Substitutions in an antibody Fv against a YcfA-like protein

Target, a YcfA-like protein from Bacillota: MLLGKWDKLIRDILSENKNLRFDDLSKALIKMGYKEYQPKSGGSHYTYRKEKCMPITLPKQQPMNKAYIELVSNAVKQYLETEG

Starting Fv: VH: QVQLVQSGAEVKKPGASVKVSCKASGYTSTDALIQWVRQAPGQGLEWMGEIYLKRGSTEYTENFKDRVTMTRDTSTSTVYMELSSLRSEDTAVYYCARSDLLGEPGLAMDVWGQGTLVTVSS VL: DIQMTQSPSSLSASVGDRVTITCGASENIDDNLNWYQQKPGKAPKLLIYGADSLEDGVPSRFSGSGSGTDFTLTISSLQPEDFATYYCQNYYSIPYTFGQGTKVEIK

Computed backbone of the complex, before any changes:
Amino acid sequence: MLLGKWDKLIRDILSENKNLRFDDLSKALIKMGYKEYQPKSGGSHYTYRKEKCMPITLPKQQPMNKAYIELVSNAVKQYLETEG
Amino acid sequence: QVQLVQSGAEVKKPGASVKVSCKASGYTSTDALIQWVRQAPGQGLEWMGEIYLKRGSTEYTENFKDRVTMTRDTSTSTVYMELSSLRSEDTAVYYCARSDLLGEPGLAMDVWGQGTLVTVSS
Amino acid sequence: DIQMTQSPSSLSASVGDRVTITCGASENIDDNLNWYQQKPGKAPKLLIYGADSLEDGVPSRFSGSGSGTDFTLTISSLQPEDFATYYCQNYYSIPYTFGQGTKVEIK
């Protein structure tokens, strides 16, 4: 991900824009070091895991439930405070 | 093991309001939703809305959004659902249920309260 | 709003029977579908999430399948404690609507 695109994605997530899509949240988690795991059956729920972090499971839905947007926004804030 | 305990049954007159409480105990993180579902006598389940415990942010079904308010008190691990301008059609059992956003079931309601009967009669 | 339609509305079956219940969504919901069981006077209980994933503690005779708009709950060998009403639920988009329910009665 290019630096300018990462800065924009961070701003969008931190503003908790309700139009954020699954792919936006997924890209942010991956960039922050989470590994993506697809369910065994190939379903629409993806688990994101990172050492010393609680796992996050995101459904492929549109619109995204805003609680997931808020949850990933908190993960972005914590990432910026500790690694950014 | 999370448990949800709801407040007791209520009898109300049309036009009044009711506030149902839902207290969580056990291993509940704030990365959870409390969703509210009602069931009129002999009828199916109707989704009303939800509240995110960490932020207090809410979403309501369109036909309830002018009459329903969901709030939480993080210090007591309690959520409240208030329904105003009650009508006889609001007679139902009201359930709260938890969804663990960090868990694989996600938005599925894996823990339910025992239900609160609200009877609206004149 | 996404409408969820269950079939049949009720059925009678004997212990040991294989029971199938279907649920149709008015639009594509991928696998964002849950199944719940409710016994009279009790709160619903989660059985299946994500269309086909069995909730912890639910007997393996329960299974779910489907994606898109057509979903099935199967009880491979009906037991006396399975006498209940079963609901599917969309969780693709708010409101997270339920089907009308399928009442399973013992013959």

The heavy chain faces Asn65 and the target helix beginning at Lys66, while the light chain meets the region around Ser44, His45, Lys60 and Gln61. H: and L: mark the antibody chains, target residues have no prefix, and numbering is sequential along each chain. All structures are computed, and every outcome is a prediction from a modelled interface, not a measurement.

1. What does H:Thr58 to Leu do in CDR-H2? Result: Predicted binding is about the same, and the starting design remains the running best. Both residues hydrogen-bond to Lys66 through the backbone, which may explain why the swap matters little.

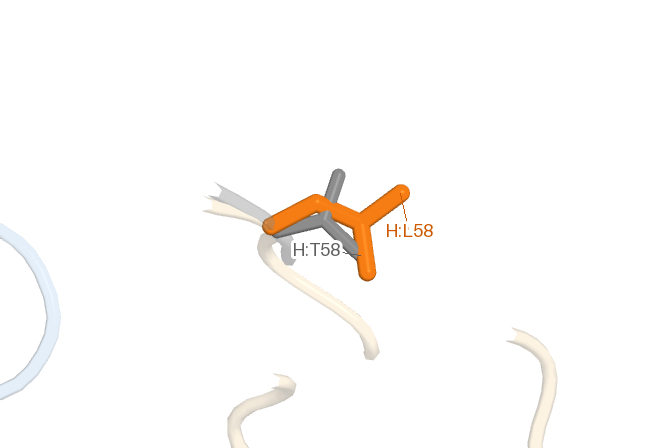
H:Thr58 to Leu, with the old side chain gray and the new orange; target residues, blue in close-ups, are too distant to appear here. Throughout, dashed lines are the polar contacts of just the one model drawn; the text follows the consensus of the predictions, so the two can differ.

2. What follows from H:Glu104 to His with L:Tyr92 to Lys? Result: The modelled interaction gets weaker. Either residue at H:104 only grazes Thr57, but lysine at L:92 gives up the tyrosine's packing and backbone hydrogen bond with Gln61. That loss is a plausible cause, though the pair cannot be separated.

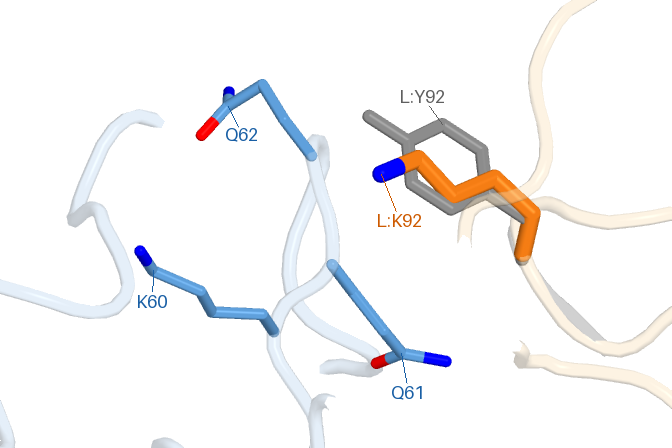
L:Tyr92 to Lys beside Lys60, Gln61 and Gln62.

3. How does H:Arg55 to Tyr fare with H:Glu59 to Lys? Result: This variant is predicted to bind worse. Tyrosine keeps the contacts with Glu70 and Asn74, but the salt bridges from H:Arg55 to Glu16 and from H:Glu59 to Lys66 disappear. Charge pairing in CDR-H2 probably matters.

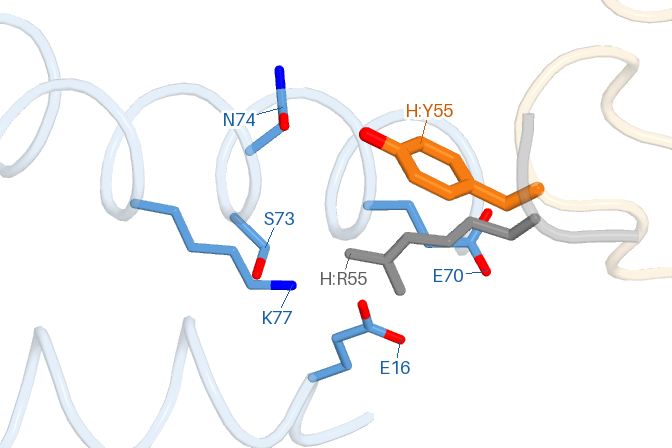
H:Arg55 to Tyr with Glu16, Glu70 and Asn74.

4. What about L:Asn32 to Gln in CDR-L1? Result: It is inferior by the score. The longer amide keeps the hydrogen bond to the Lys60 backbone and adds one to Gln61, so the contacts do not explain the decline.

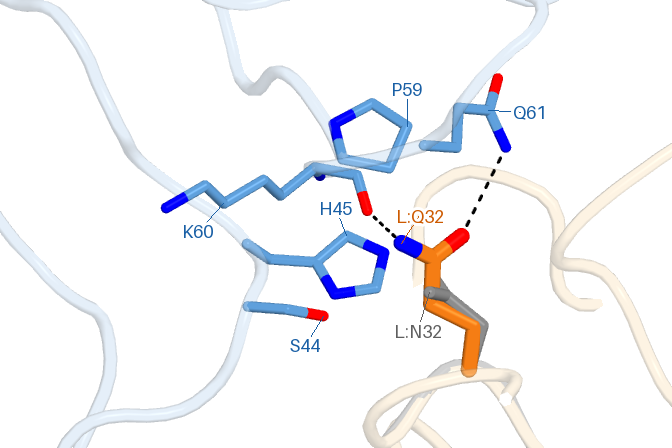
L:Asn32 to Gln near Ser44, Lys60 and Gln61.

5. How does H:Glu50 to Tyr affect the design? Result: Binding is less likely, by the model. This CDR-H2 tyrosine still hydrogen-bonds to Asn65 and also packs against it, but H:Leu33 leaves Ala67, and H:Leu102 replaces H:Leu101 against Leu71. The bulky ring may disturb the fit along the helix.

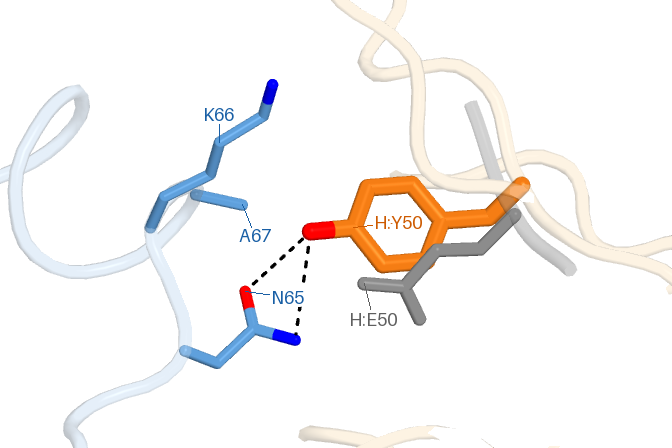
H:Glu50 to Tyr beside Asn65, Lys66 and Ala67.

6. What happens with H:Gly106 to Val and L:Ser53 to Glu? Result: The modelled interaction gets stronger, and this variant becomes the running best. Where glycine in CDR-H3 only brushes Tyr68, valine packs against His45, Thr57 and Pro59. Neither residue at L:53 holds a steady contact. Added nonpolar packing is the likelier explanation, although neither substitution is tested alone.

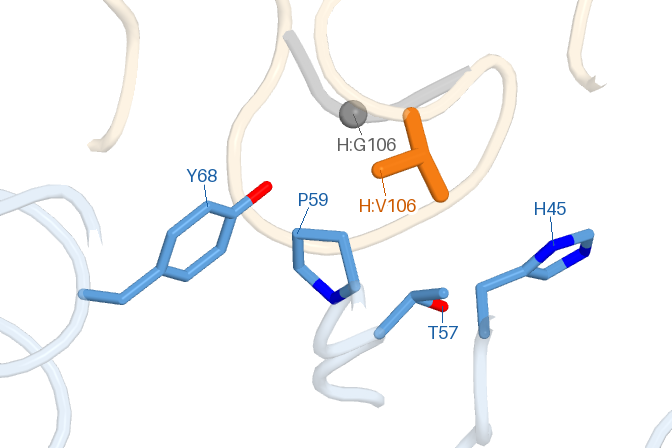
H:Gly106 to Val among His45, Thr57, Pro59 and Tyr68.

7. What comes of H:Arg55 to Asn with H:Leu101 to Val? Result: Predicted binding is far worse. Valine retains the packing against Ala67 and Tyr68. Asparagine hydrogen-bonds to Glu70 but reaches neither Glu16 nor Asn74, suggesting that arginine's length and charge matter, though the smaller valine may also contribute.

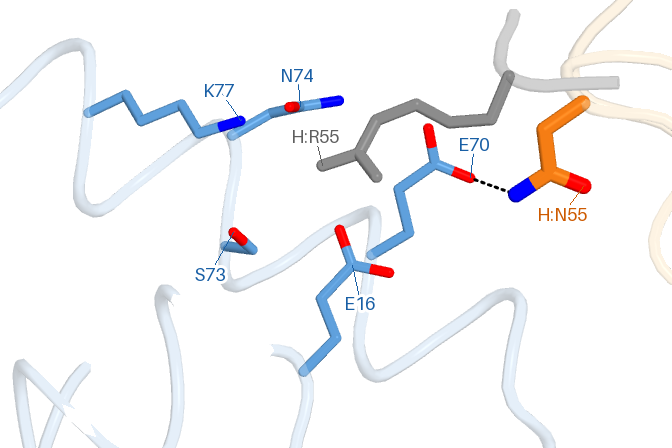
H:Arg55 to Asn with Glu16, Glu70 and Asn74.

8. What does L:Asn32 to Tyr do? Result: It is about level by the score, so the running best stands. The ring keeps the Lys60 backbone bond, adds one to the Ser44 backbone and lies against Ser44, His45, Pro59 and Lys60. L:Asp31 loses its packing with Ser44, perhaps offsetting these gains.

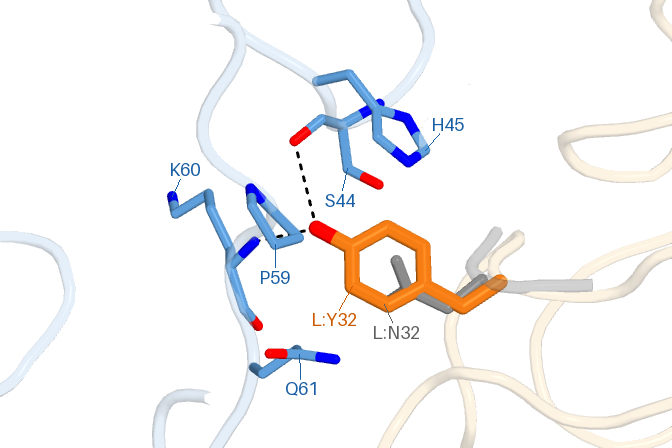
L:Asn32 to Tyr among Ser44, His45, Pro59 and Lys60.

9. How does H:Asp31 to Pro fare in CDR-H1? Result: The modelled interaction gets much weaker. Both residues rest against Leu71, and no lost contact accounts for the drop. Proline restricts the backbone and lacks an amide hydrogen, which might strain this loop.

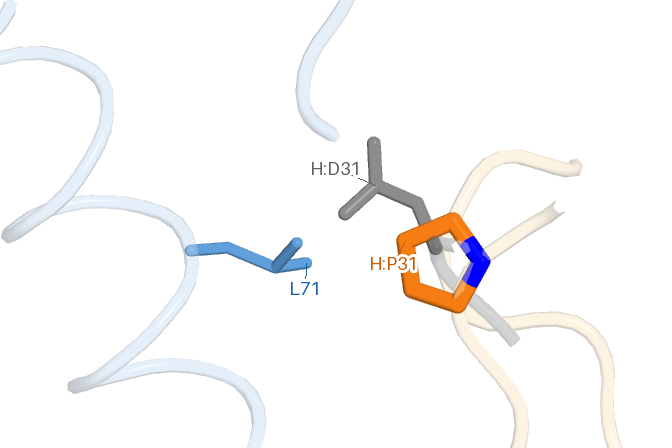
H:Asp31 to Pro beside Leu71.

10. What is the effect of L:Tyr92 to Leu in CDR-L3? Result: The variant is predicted to bind worse. Tyrosine's packing against Gln61 and Gln62 gives way to a backbone hydrogen bond with Gln61. A broad ring seems to cover this loop better than leucine or the earlier lysine.

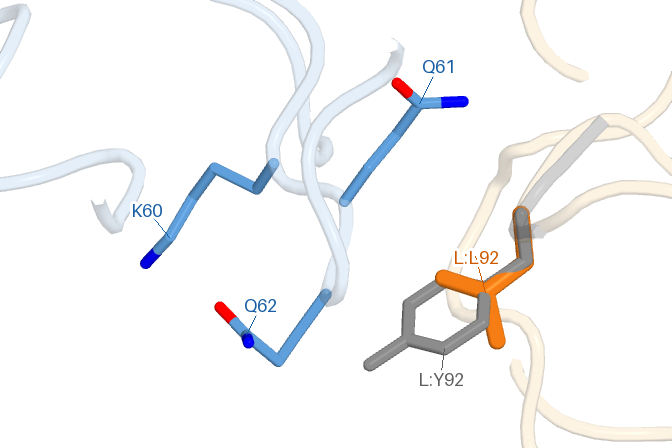
L:Tyr92 to Leu near Lys60, Gln61 and Gln62.

11. And H:Leu102 to Phe in CDR-H3? Result: The model makes binding less likely. Packing against Met54 and Leu71 persists, but the backbone-to-backbone hydrogen bond with Thr57 goes. The larger side chain may push the loop out of register.

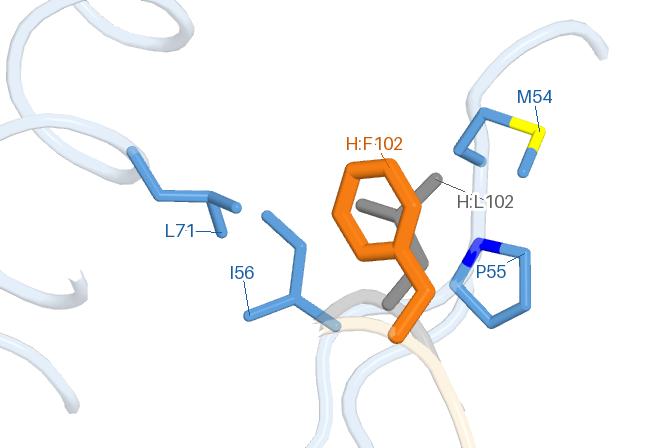
H:Leu102 to Phe with Met54, Pro55, Ile56 and Leu71.

12. What follows from H:Leu101 to Ala with H:Glu104 to Tyr? Result: The variant is far inferior by the score. In the running best, the leucine packs against Ala67 and Tyr68, and the glutamate hydrogen-bonds to His45. The variant cannot be placed reliably, so its contacts are unknown and either substitution could be responsible.

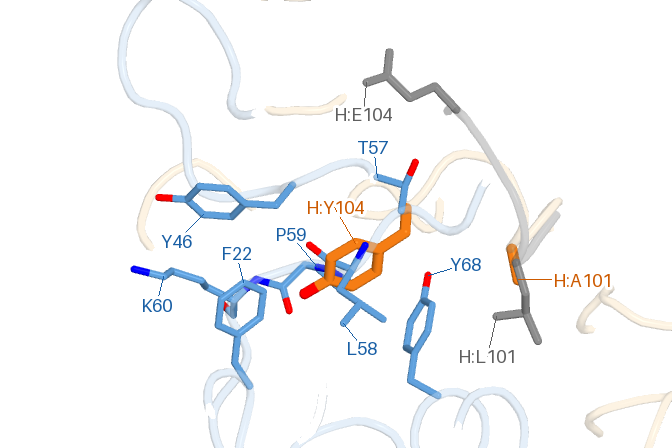
H:Leu101 to Ala and H:Glu104 to Tyr, laid onto the earlier design's pose near Thr57, Pro59 and Tyr68.

13. What does H:Gly103 to Ile do in CDR-H3? Result: It is predicted to bind better and becomes the running best. Glycine only skims Thr57, whereas isoleucine packs against Pro55. H:Leu101 gains Leu71 packing and a backbone hydrogen bond to Tyr68, and H:Leu102 reaches Ile56, although H:Val106 leaves His45 and Pro59. The loop appears to settle more fully onto hydrophobic surface.

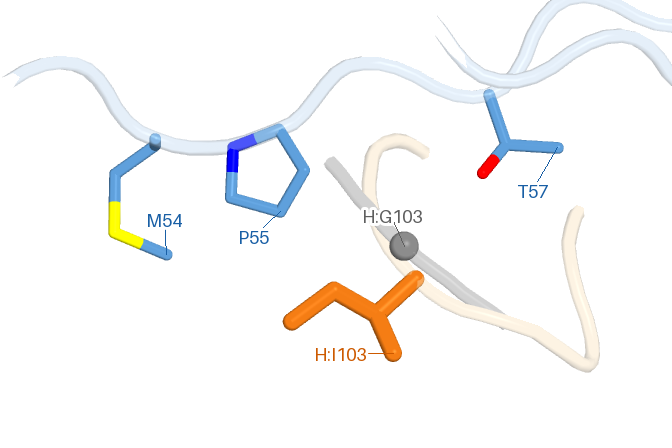
H:Gly103 to Ile beside Met54, Pro55 and Thr57.

14. How does H:Leu107 to Tyr fare with L:Tyr91 to Phe? Result: Binding is much less likely, by the model. Beforehand, H:Leu107 rests against Tyr68, and L:Tyr91 packs against His45 and hydrogen-bonds to it and Gln61. No trustworthy pose emerges, so crowding at H:107 and the missing hydroxyl at L:91 are only possible causes.

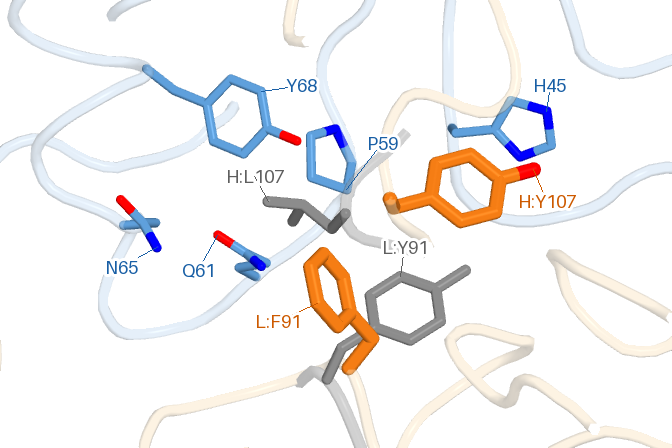
H:Leu107 to Tyr and L:Tyr91 to Phe with His45, Gln61 and Tyr68.

15. What about H:Arg55 to His? Result: The modelled interaction gets far weaker, and the pose is uncertain. Shorter and mostly neutral, histidine is unlikely to reproduce the Glu16 salt bridge. This lone substitution supports a preference for arginine, despite the like charge of nearby Lys77.

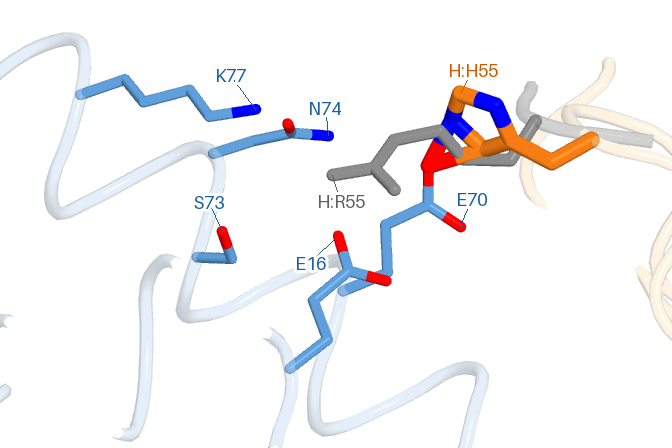
H:Arg55 to His with Glu16, Glu70, Asn74 and Lys77.

16. What happens with L:Asp30 to Thr and L:Asn32 to Gln? Result: The variant is superior by the score and becomes the running best. L:30 stays at the fringe of the interface. Glutamine keeps the Lys60 backbone bond and trades a hydrogen bond to His45 for bonds to Ser44 and Gln61, while L:Asp52 and L:Glu53 gain salt bridges to Lys40. Glutamine alone scores worse in variant 4, so any benefit from it presumably depends on L:Thr30 or the substitutions kept since.

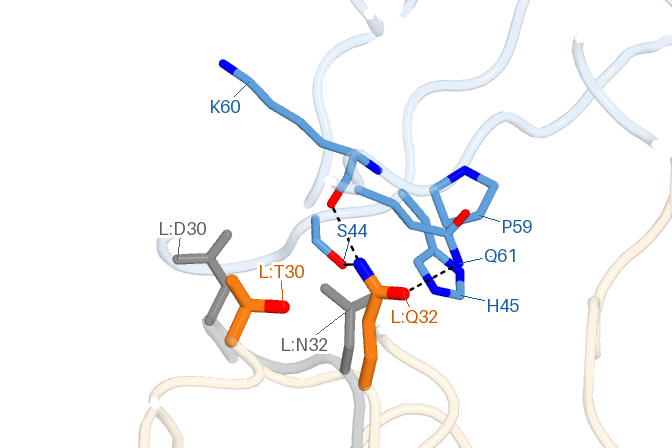
L:Asp30 to Thr and L:Asn32 to Gln near Ser44, His45, Lys60 and Gln61.

17. What comes of H:Asp31 to Asn with H:Tyr52 to Trp? Result: Predicted binding is far worse. In the running best, H:Asp31 hardly reaches Leu71, while H:Tyr52 lies against Ala67 and Glu70. Tryptophan may be too large there, but the variant has no dependable pose, and H:31 may share the blame.

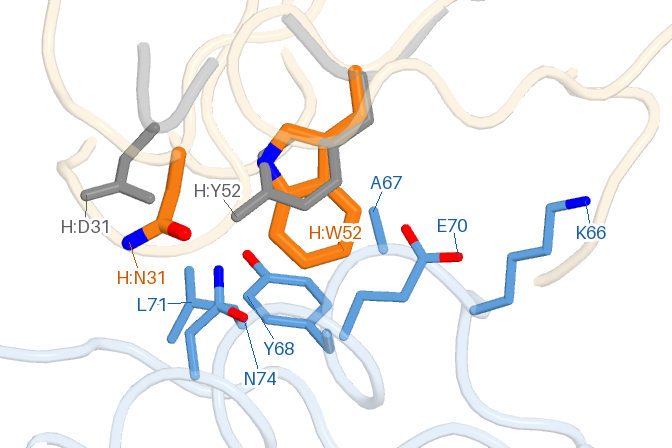
H:Asp31 to Asn and H:Tyr52 to Trp, laid onto the earlier design's pose near Ala67, Glu70 and Leu71.

The overall best is variant 16, which has a confidently modelled interface and is predicted to bind far better than the start. It carries H:Gly103 to Ile, H:Gly106 to Val, L:Asp30 to Thr, L:Asn32 to Gln and L:Ser53 to Glu.

Final Fv: VH: QVQLVQSGAEVKKPGASVKVSCKASGYTSTDALIQWVRQAPGQGLEWMGEIYLKRGSTEYTENFKDRVTMTRDTSTSTVYMELSSLRSEDTAVYYCARSDLLIEPVLAMDVWGQGTLVTVSS VL: DIQMTQSPSSLSASVGDRVTITCGASENITDQLNWYQQKPGKAPKLLIYGADELEDGVPSRFSGSGSGTDFTLTISSLQPEDFATYYCQNYYSIPYTFGQGTKVEIK

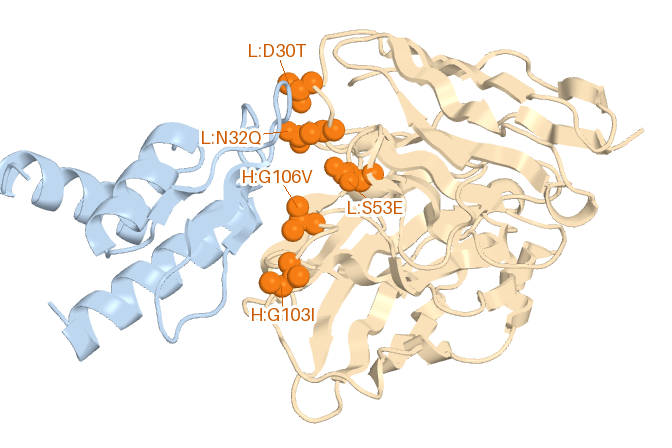
The final complex, with the target pale blue, the binder pale orange and the substituted side chains as orange spheres.

Against this target, the predictions favor aliphatic side chains in CDR-H3: leucines at H:101, H:102 and H:107 over Ile56, Ala67, Tyr68 and Leu71, with H:Ile103 on Pro55 and H:Val106 on Thr57. In CDR-H2 they favor complementary charges, H:Arg55 for Glu16 and probably H:Glu59 for Lys66, alongside H:Glu50 at Asn65 and H:Tyr52 on the helix. The preferred light chain keeps L:Tyr91 and L:Tyr92 at His45 and Gln61, with hydrogen-bonding groups toward Ser44 and acids toward Lys40.

The predictions disfavor replacing H:Arg55 or L:Tyr92, putting proline at H:31, and adding aromatic bulk at H:50 or H:102. Larger rings at H:52, H:104 and H:107 are also suspect, though that evidence comes only from paired substitutions.